The surface our binder covers is made of an exposed strand, a proline-rich loop beside it, and neighboring loops dotted with serine, glycine and asparagine. It belongs to a bacterial PEP-CTERM protein-sorting domain-containing protein. Every structure and outcome here comes from a model's prediction, and none from an experiment.

Here is the target: MKKELLHLRSWLCRSTALVAILSCSVGMSGSAFANLITNGSFEEPTIPPVPPGGFISVCSGSSFDGWDVVGAGCVSPISGLFTSGGLTFPAQDGDFWVDMTGNVSNSATGIEQTVTTSIGTLYDLSFWVGNQVNPGGPYGTTSTIEVFVGGVSQGTFTNSGGAGTFTQNWQQFTLGFTALNTSTPIELLNKDFFDNSNGLDNIVLLPHGSPPPSVPEPGTLSLFGLGLGALGVARRRKAD

And here is the starting minibinder, 68 residues long: MKKEYALVVINPEDGKPDIYPIGEKEYREYMKSEDKTLDIDDKKIKIDKDSIQFFVPEENLEEFLKLL

The binder's fifth strand pairs with the target's strand at Phe55 and Ser57. The binder's second helix rests on target Pro51 and Pro52, while its first reaches target Phe55, Ser84 and Asn103. Each design is made from, and compared with, the best so far, which we call the template.

## Design 1: positions 24 and 57

We begin with Glu24 to Phe and Pro57 to Met. The binder's glutamate hydrogen-bonds to target Ser84, and its proline lies against target Gly53.

For this mutant, predicted binding is greatly diminished, and no reliable pose emerges. Phenylalanine cannot make the glutamate's bond, and methionine lacks proline's rigidity, so either could be responsible.

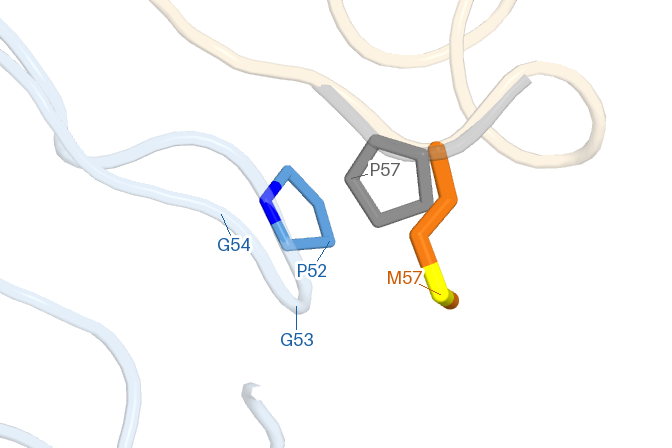
Pro57 to Met, overlaid on the earlier pose, with the old side chain gray, the new one orange, and target Pro52, Gly53 and Gly54 blue. Here and below, any dashes link polar atoms that lie close in one sampled model; the discussion ignores those that don't recur across predictions.

## Design 2: positions 49 and 55

Next come Lys49 to Pro and Phe55 to Pro. The binder's lysine grazes target Cys59, while its phenylalanine meets the target's own Phe55 through both backbone hydrogen bonding and side-chain packing.

Modelled binding deteriorates sharply against the template, leaving the pose uncertain. Proline has no backbone NH and probably disrupts the strand pairing, though the loop substitution may contribute.

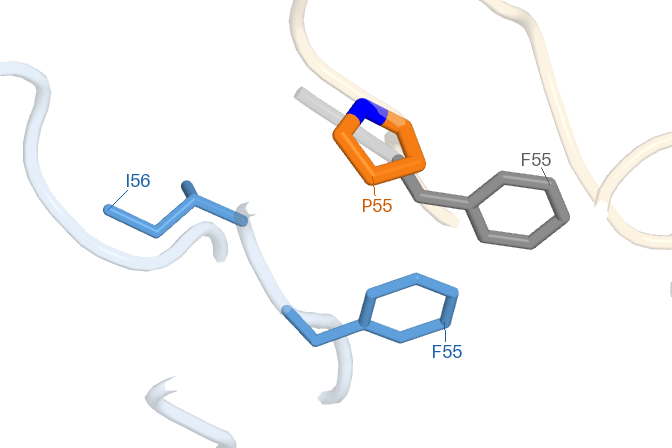
Phe55 to Pro, with target Phe55 and Ile56.

## Design 3: position 64

Now we try Phe64 to Ile, in the binder's second helix, where the ring covers target Pro51 and Pro52.

Introducing isoleucine lowers the predicted affinity. It reaches only Pro52, and the binder shifts, picking up some packing elsewhere but losing hydrogen bonds to target Ser57 and Ser84. Aromatic faces stack well on proline rings, which a smaller, branched side chain probably cannot imitate.

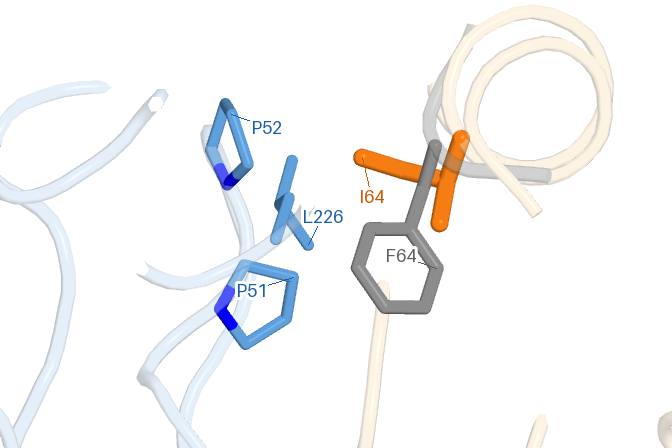
Phe64 to Ile, with target Pro51, Pro52 and Leu226, and the old binder overlaid on the new pose.

## Design 4: position 24

Glu24 to Asp shortens the first-helix side chain that hydrogen-bonds to target Ser84.

Relative to the template, the computed interaction is weaker. The pose moves, and aspartate only brushes the serine. Since the charge is unchanged, reach seems to be what matters.

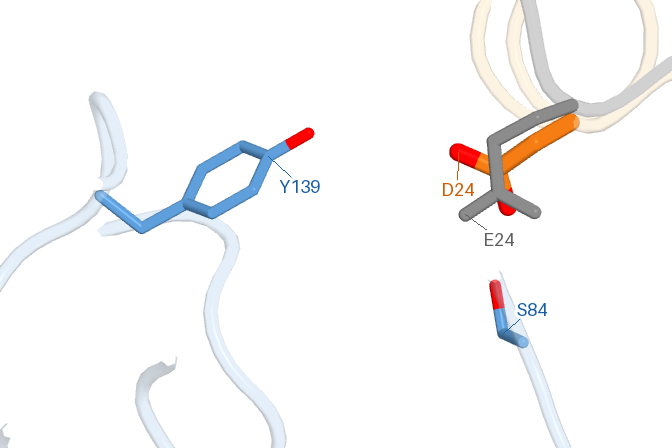
Glu24 to Asp, with target Ser84 and Tyr139, and the old binder overlaid on the new pose.

## Design 5: position 64

Phe64 to His puts a different ring in place of the one lying on target Pro51 and Pro52.

This gives a predicted affinity that is badly compromised, with no dependable pose. Histidine is smaller and more polar, so together with the isoleucine result it suggests a need for a broad, nonpolar face.

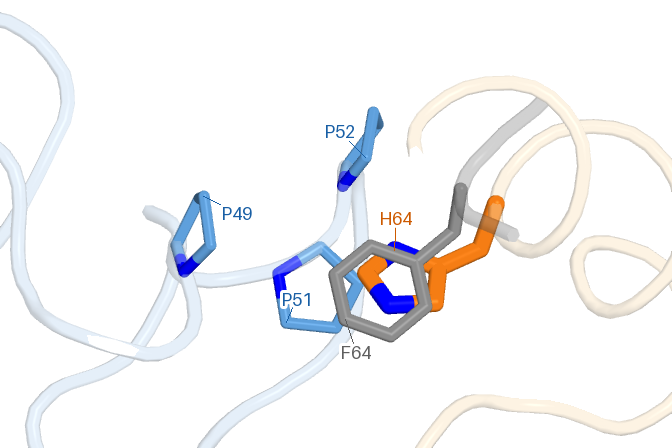
Phe64 to His, with target Pro49, Pro51 and Pro52.

## Design 6: positions 28 and 63

Here we have Arg28 to Leu and Glu63 to Lys, one in each binder helix. The arginine just reaches target Tyr139, and the glutamate skims target Pro52.

The expected consequence is much worse binding, and the model cannot settle on a placement. Such light contacts do not explain the loss, and we cannot divide it between the substitutions.

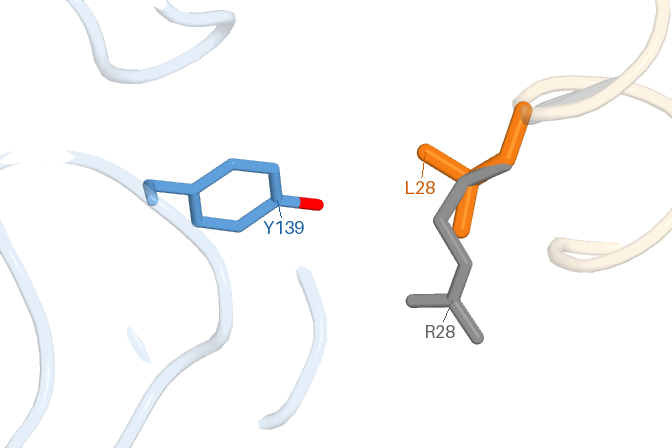
Arg28 to Leu, overlaid on the earlier pose, with target Tyr139.

## Design 7: position 54

Phe54 to Trp enlarges a residue on the binder's pairing strand that nestles against target Pro48, Pro51 and Ile56.

The mutant's predicted binding is roughly preserved, and the template stays. Tryptophan keeps those partners and adds a hydrogen bond to the backbone of target Pro49. Apparently there is room here, but little reward for filling it.

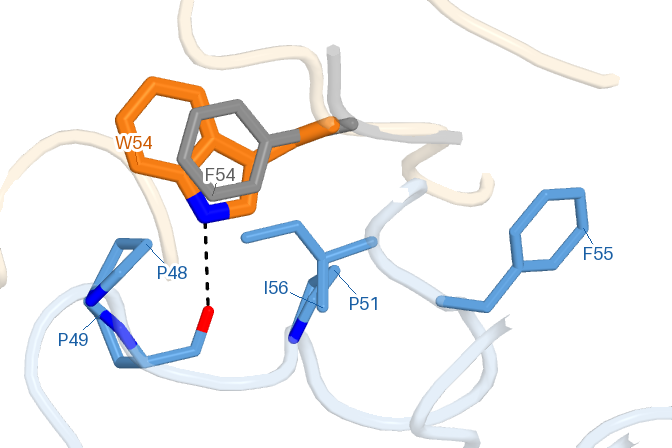
Phe54 to Trp, with target Pro48, Pro49, Pro51, Phe55 and Ile56.

## Design 8: position 63

Glu63 to Ala trims the second-helix residue that skims target Pro52.

Computed binding deteriorates against the template, and the pose becomes doubtful. The contact offers little explanation. Both designs that remove this acid fare poorly, so its charge may help position the helix.

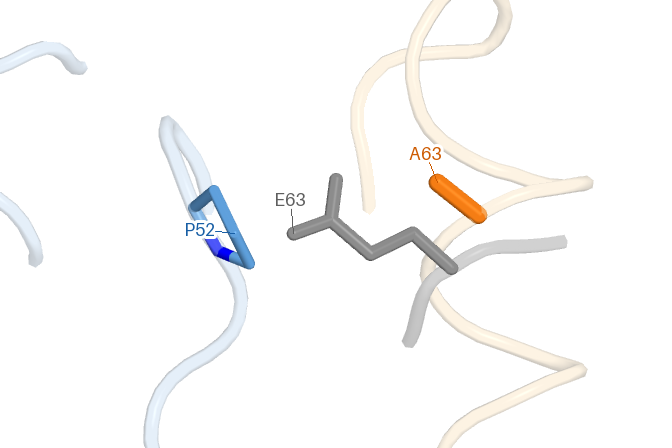
Glu63 to Ala, with target Pro52.

## Design 9: position 31

With Met31 to Trp, we change a residue in the binder's first helix that leans on target Asn103.

Introducing tryptophan raises the predicted affinity, and this becomes the template. The indole spreads across target Phe55, Ser57, Gly102 and Asn103, and hydrogen-bonds to the Gly102 backbone. Binder Glu24 also settles against target Ser84. A wide ring likely helps by bridging the target's strand and the adjacent loop.

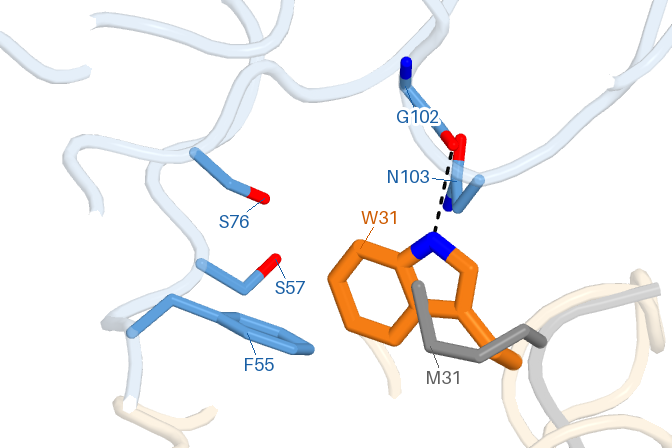
Met31 to Trp, with target Phe55, Ser57, Ser76, Gly102 and Asn103.

## Design 10: positions 27 and 52

Tyr27 to Phe comes together with Ile52 to Leu. The binder's tyrosine sits on target Phe55, and its isoleucine, in a loop, touches target Pro48.

Relative to the template, the modelled interaction is stronger, so both are carried forward. Phe27 keeps its partner without the hydroxyl, while Leu52 adds target Ile56 to Pro48. Either could improve the nonpolar fit, and neither is tested alone.

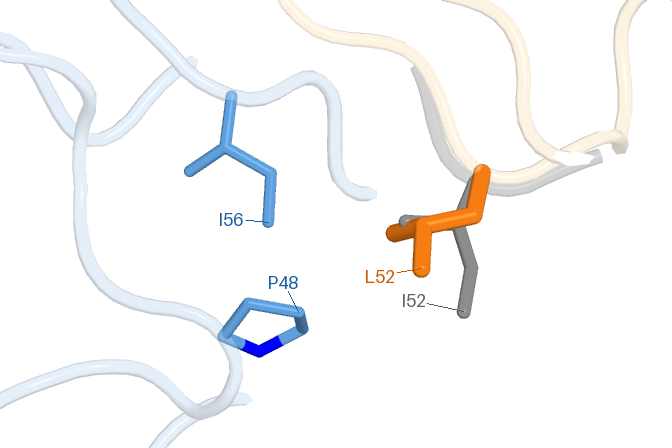
Ile52 to Leu, with target Pro48 and Ile56.

## Design 11: positions 57 and 67

Now take Pro57 to Ala and Leu67 to Lys. These binder residues rest on target Gly53 and Pro49, respectively.

The pair gives a predicted affinity that is severely compromised. Alanine only grazes target Pro52 and Gly53, lysine finds no lasting partner, and binder Phe64 leaves Pro52. Both substitutions remove nonpolar surface, plausibly loosening the hold on the proline-rich loop.

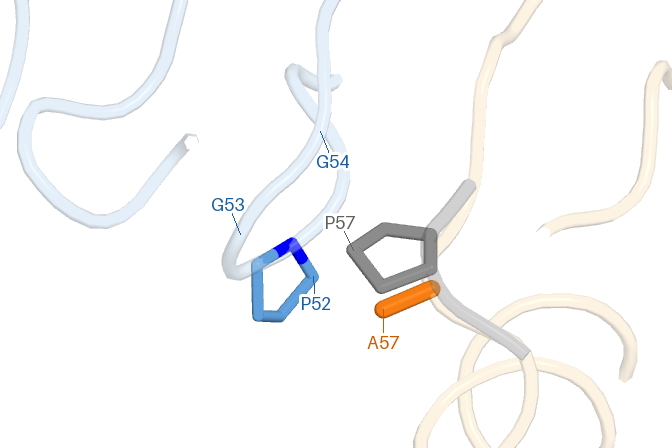
Pro57 to Ala, with target Pro52, Gly53 and Gly54.

## Design 12: positions 54 and 57

Phe54 to Trp returns, this time with Pro57 to Tyr. The binder's phenylalanine contacts target Pro48, Pro51 and Ile56, and its proline contacts target Gly53.

Here the computed binding worsens greatly. Tryptophan bonds to the target's Pro49 backbone but loses Pro48, while tyrosine keeps Gly53 and hydrogen-bonds to target Thr83. Packing on target Pro52, Ser84 and Asp195 is lost elsewhere. Because tryptophan alone was tolerated on an earlier template, suspicion falls on the tyrosine or the combination.

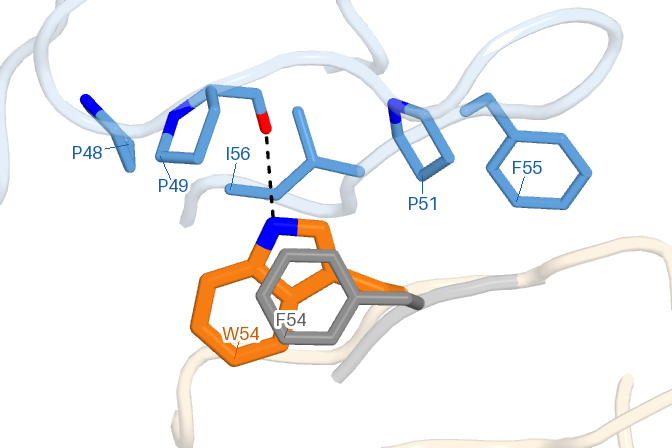
Phe54 to Trp, with target Pro48, Pro49, Pro51, Phe55 and Ile56.

## Design 13: position 54

Phe54 to Ile puts a smaller side chain where the binder meets target Pro48, Pro51 and Ile56.

Predicted binding is about the same for this mutant, and we keep phenylalanine. Isoleucine holds the same partners, with some reshuffling of nearby contacts along the target's prolines. This position seems to need hydrophobic bulk without needing a ring.

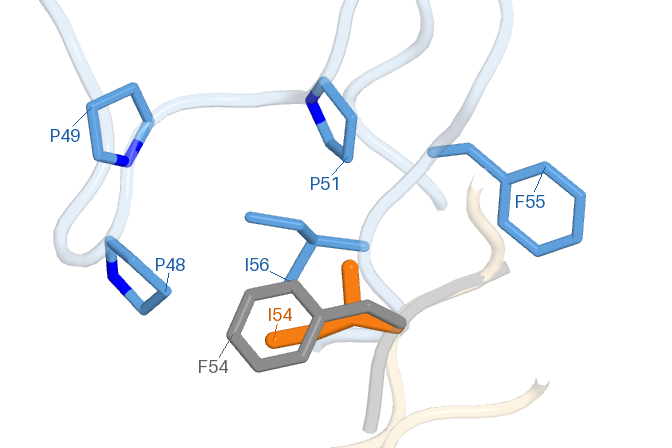
Phe54 to Ile, with target Pro48, Pro49, Pro51, Phe55 and Ile56.

## Design 14: positions 56 and 64

Val56 to Ile is paired with Phe64 to Leu. Both original binder residues touch target Pro51, and the phenylalanine also covers Pro52.

Modelled binding falls far below the template's. Isoleucine stays on Pro51, but leucine makes no stable contact, and the binder shifts, giving up packing elsewhere. That fits the earlier preference for phenylalanine at 64, although crowding at 56 may contribute.

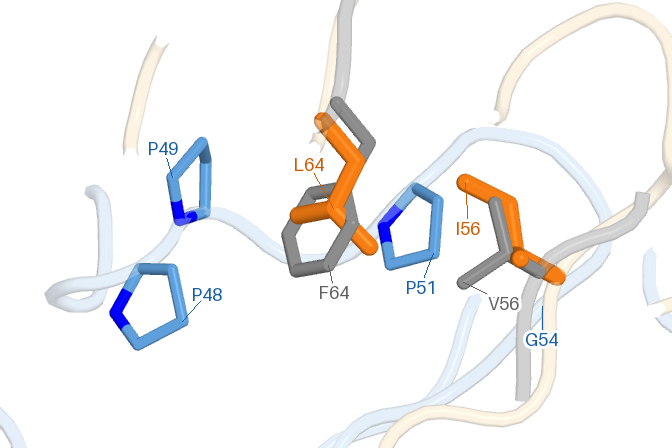
Phe64 to Leu and Val56 to Ile, with target Pro48, Pro49, Pro51 and Gly54, and the old binder overlaid on the new pose.

## Design 15: positions 31 and 68

Next are Trp31 to Leu and Leu68 to Met. The binder's tryptophan spans target Phe55, Ser57 and Asn103, while its terminal leucine brushes target Pro48.

Introducing these lowers the expected affinity. Leu31 hardly reaches Phe55 and Asn103, Met68 has no consistent partner, and binder Glu24 stops packing against target Ser84. The lost indole is the likelier cause, given design 9, but it is not isolated here.

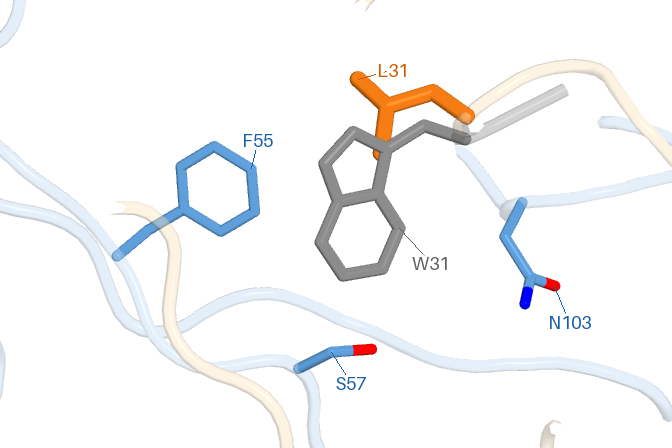
Trp31 to Leu, with target Phe55, Ser57 and Asn103.

## Design 16: position 55

Phe55 to Ile changes the binder residue that pairs with the backbone of target Phe55 and now packs against both that ring and target Phe82.

Relative to the template, the predicted interaction is stronger, and we adopt the substitution. Isoleucine gives up Phe82 but keeps the pairing and the Phe55 packing. Binder Tyr5 gains a hydrogen bond to the target's Thr83 backbone, and binder Glu24 reaches target Gly85. A compact, beta-branched residue suits a strand and may let that loop come closer.

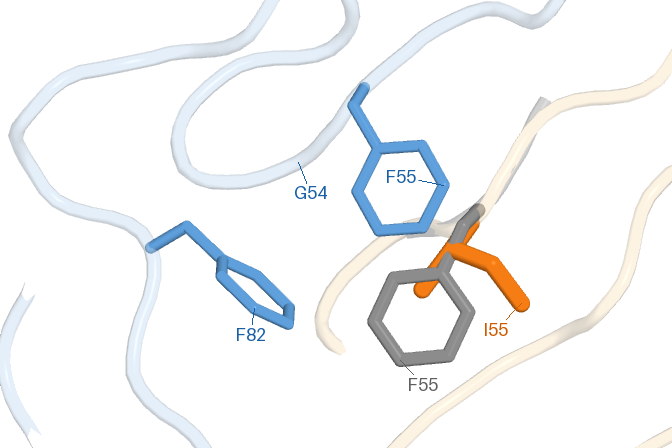
Phe55 to Ile, with target Gly54, Phe55 and Phe82.

## Design 17: position 57

Pro57 to Lys replaces only the binder proline that rests on target Gly53.

The resulting affinity is predicted to be compromised, even though lysine keeps Gly53 and hydrogen-bonds to target Thr83. The contacts do not account for this. Every design lacking this proline loses ground, suggesting that its rigidity shapes the binder ahead of the second helix.

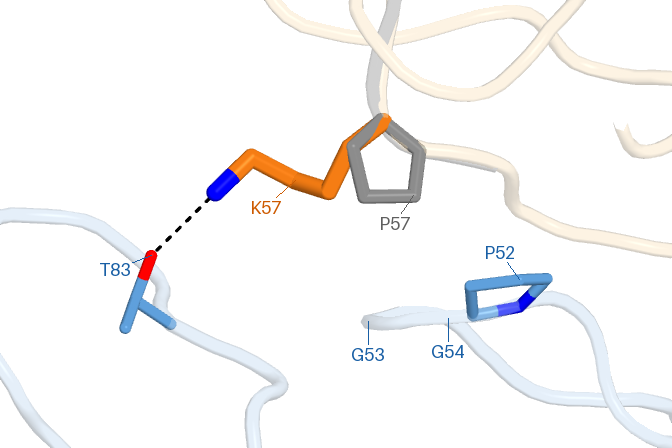
Pro57 to Lys, with target Pro52, Gly53, Gly54 and Thr83.

## Design 18: position 55

Ile55 to Val takes a carbon from the binder residue that pairs with and packs against target Phe55.

Computed binding holds roughly level, and isoleucine stays. Valine preserves both interactions, consistent with a preference for compact, beta-branched side chains here.

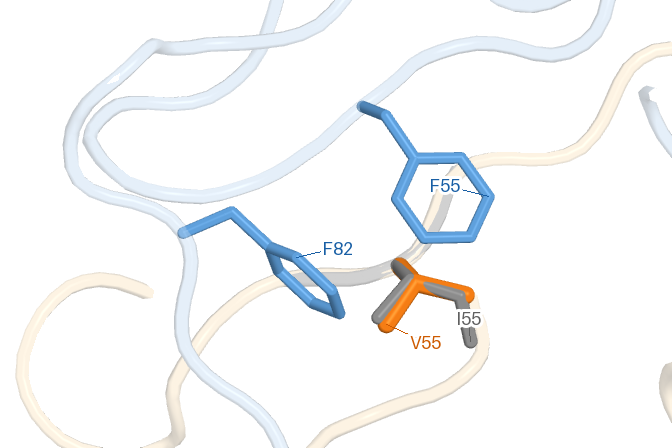
Ile55 to Val, with target Phe55 and Phe82.

## What the target asks for

The best design overall is design 16, which carries Tyr27 to Phe, Met31 to Trp, Ile52 to Leu and Phe55 to Ile. It is predicted to bind far better than the starting binder, with a confidently modelled interface.

Its sequence is: MKKEYALVVINPEDGKPDIYPIGEKEFREYWKSEDKTLDIDDKKIKIDKDSLQFIVPEENLEEFLKLL

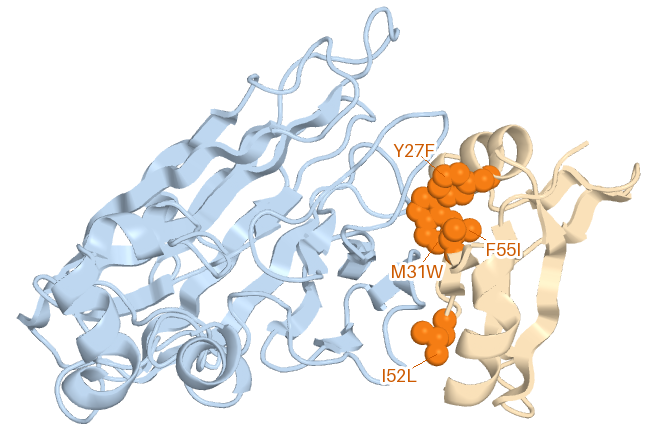
The final complex, with the target pale blue, the binder pale orange, and side chains that differ from the start as orange spheres.

The predictions favor a binder strand that pairs with target Phe55 and Ser57 through binder positions 55 and 53, with isoleucine or valine at 55. Against the target's proline-rich loop, they favor phenylalanine at binder position 64 and a sizable hydrophobic residue at 54, where the shape is flexible. In the binder's first helix, they favor tryptophan at 31, bridging target Phe55 and Asn103, and glutamate at 24, long enough to reach target Ser84. Binder Phe27 and Leu52 are supported as a pair.

They argue against proline in the middle of the pairing strand, smaller or polar residues at 64, and replacing binder Pro57 or Glu63. An added hydrogen bond is no guarantee of better predicted binding here, and the models favor keeping the strand pairing intact with well-fitted nonpolar packing on either side.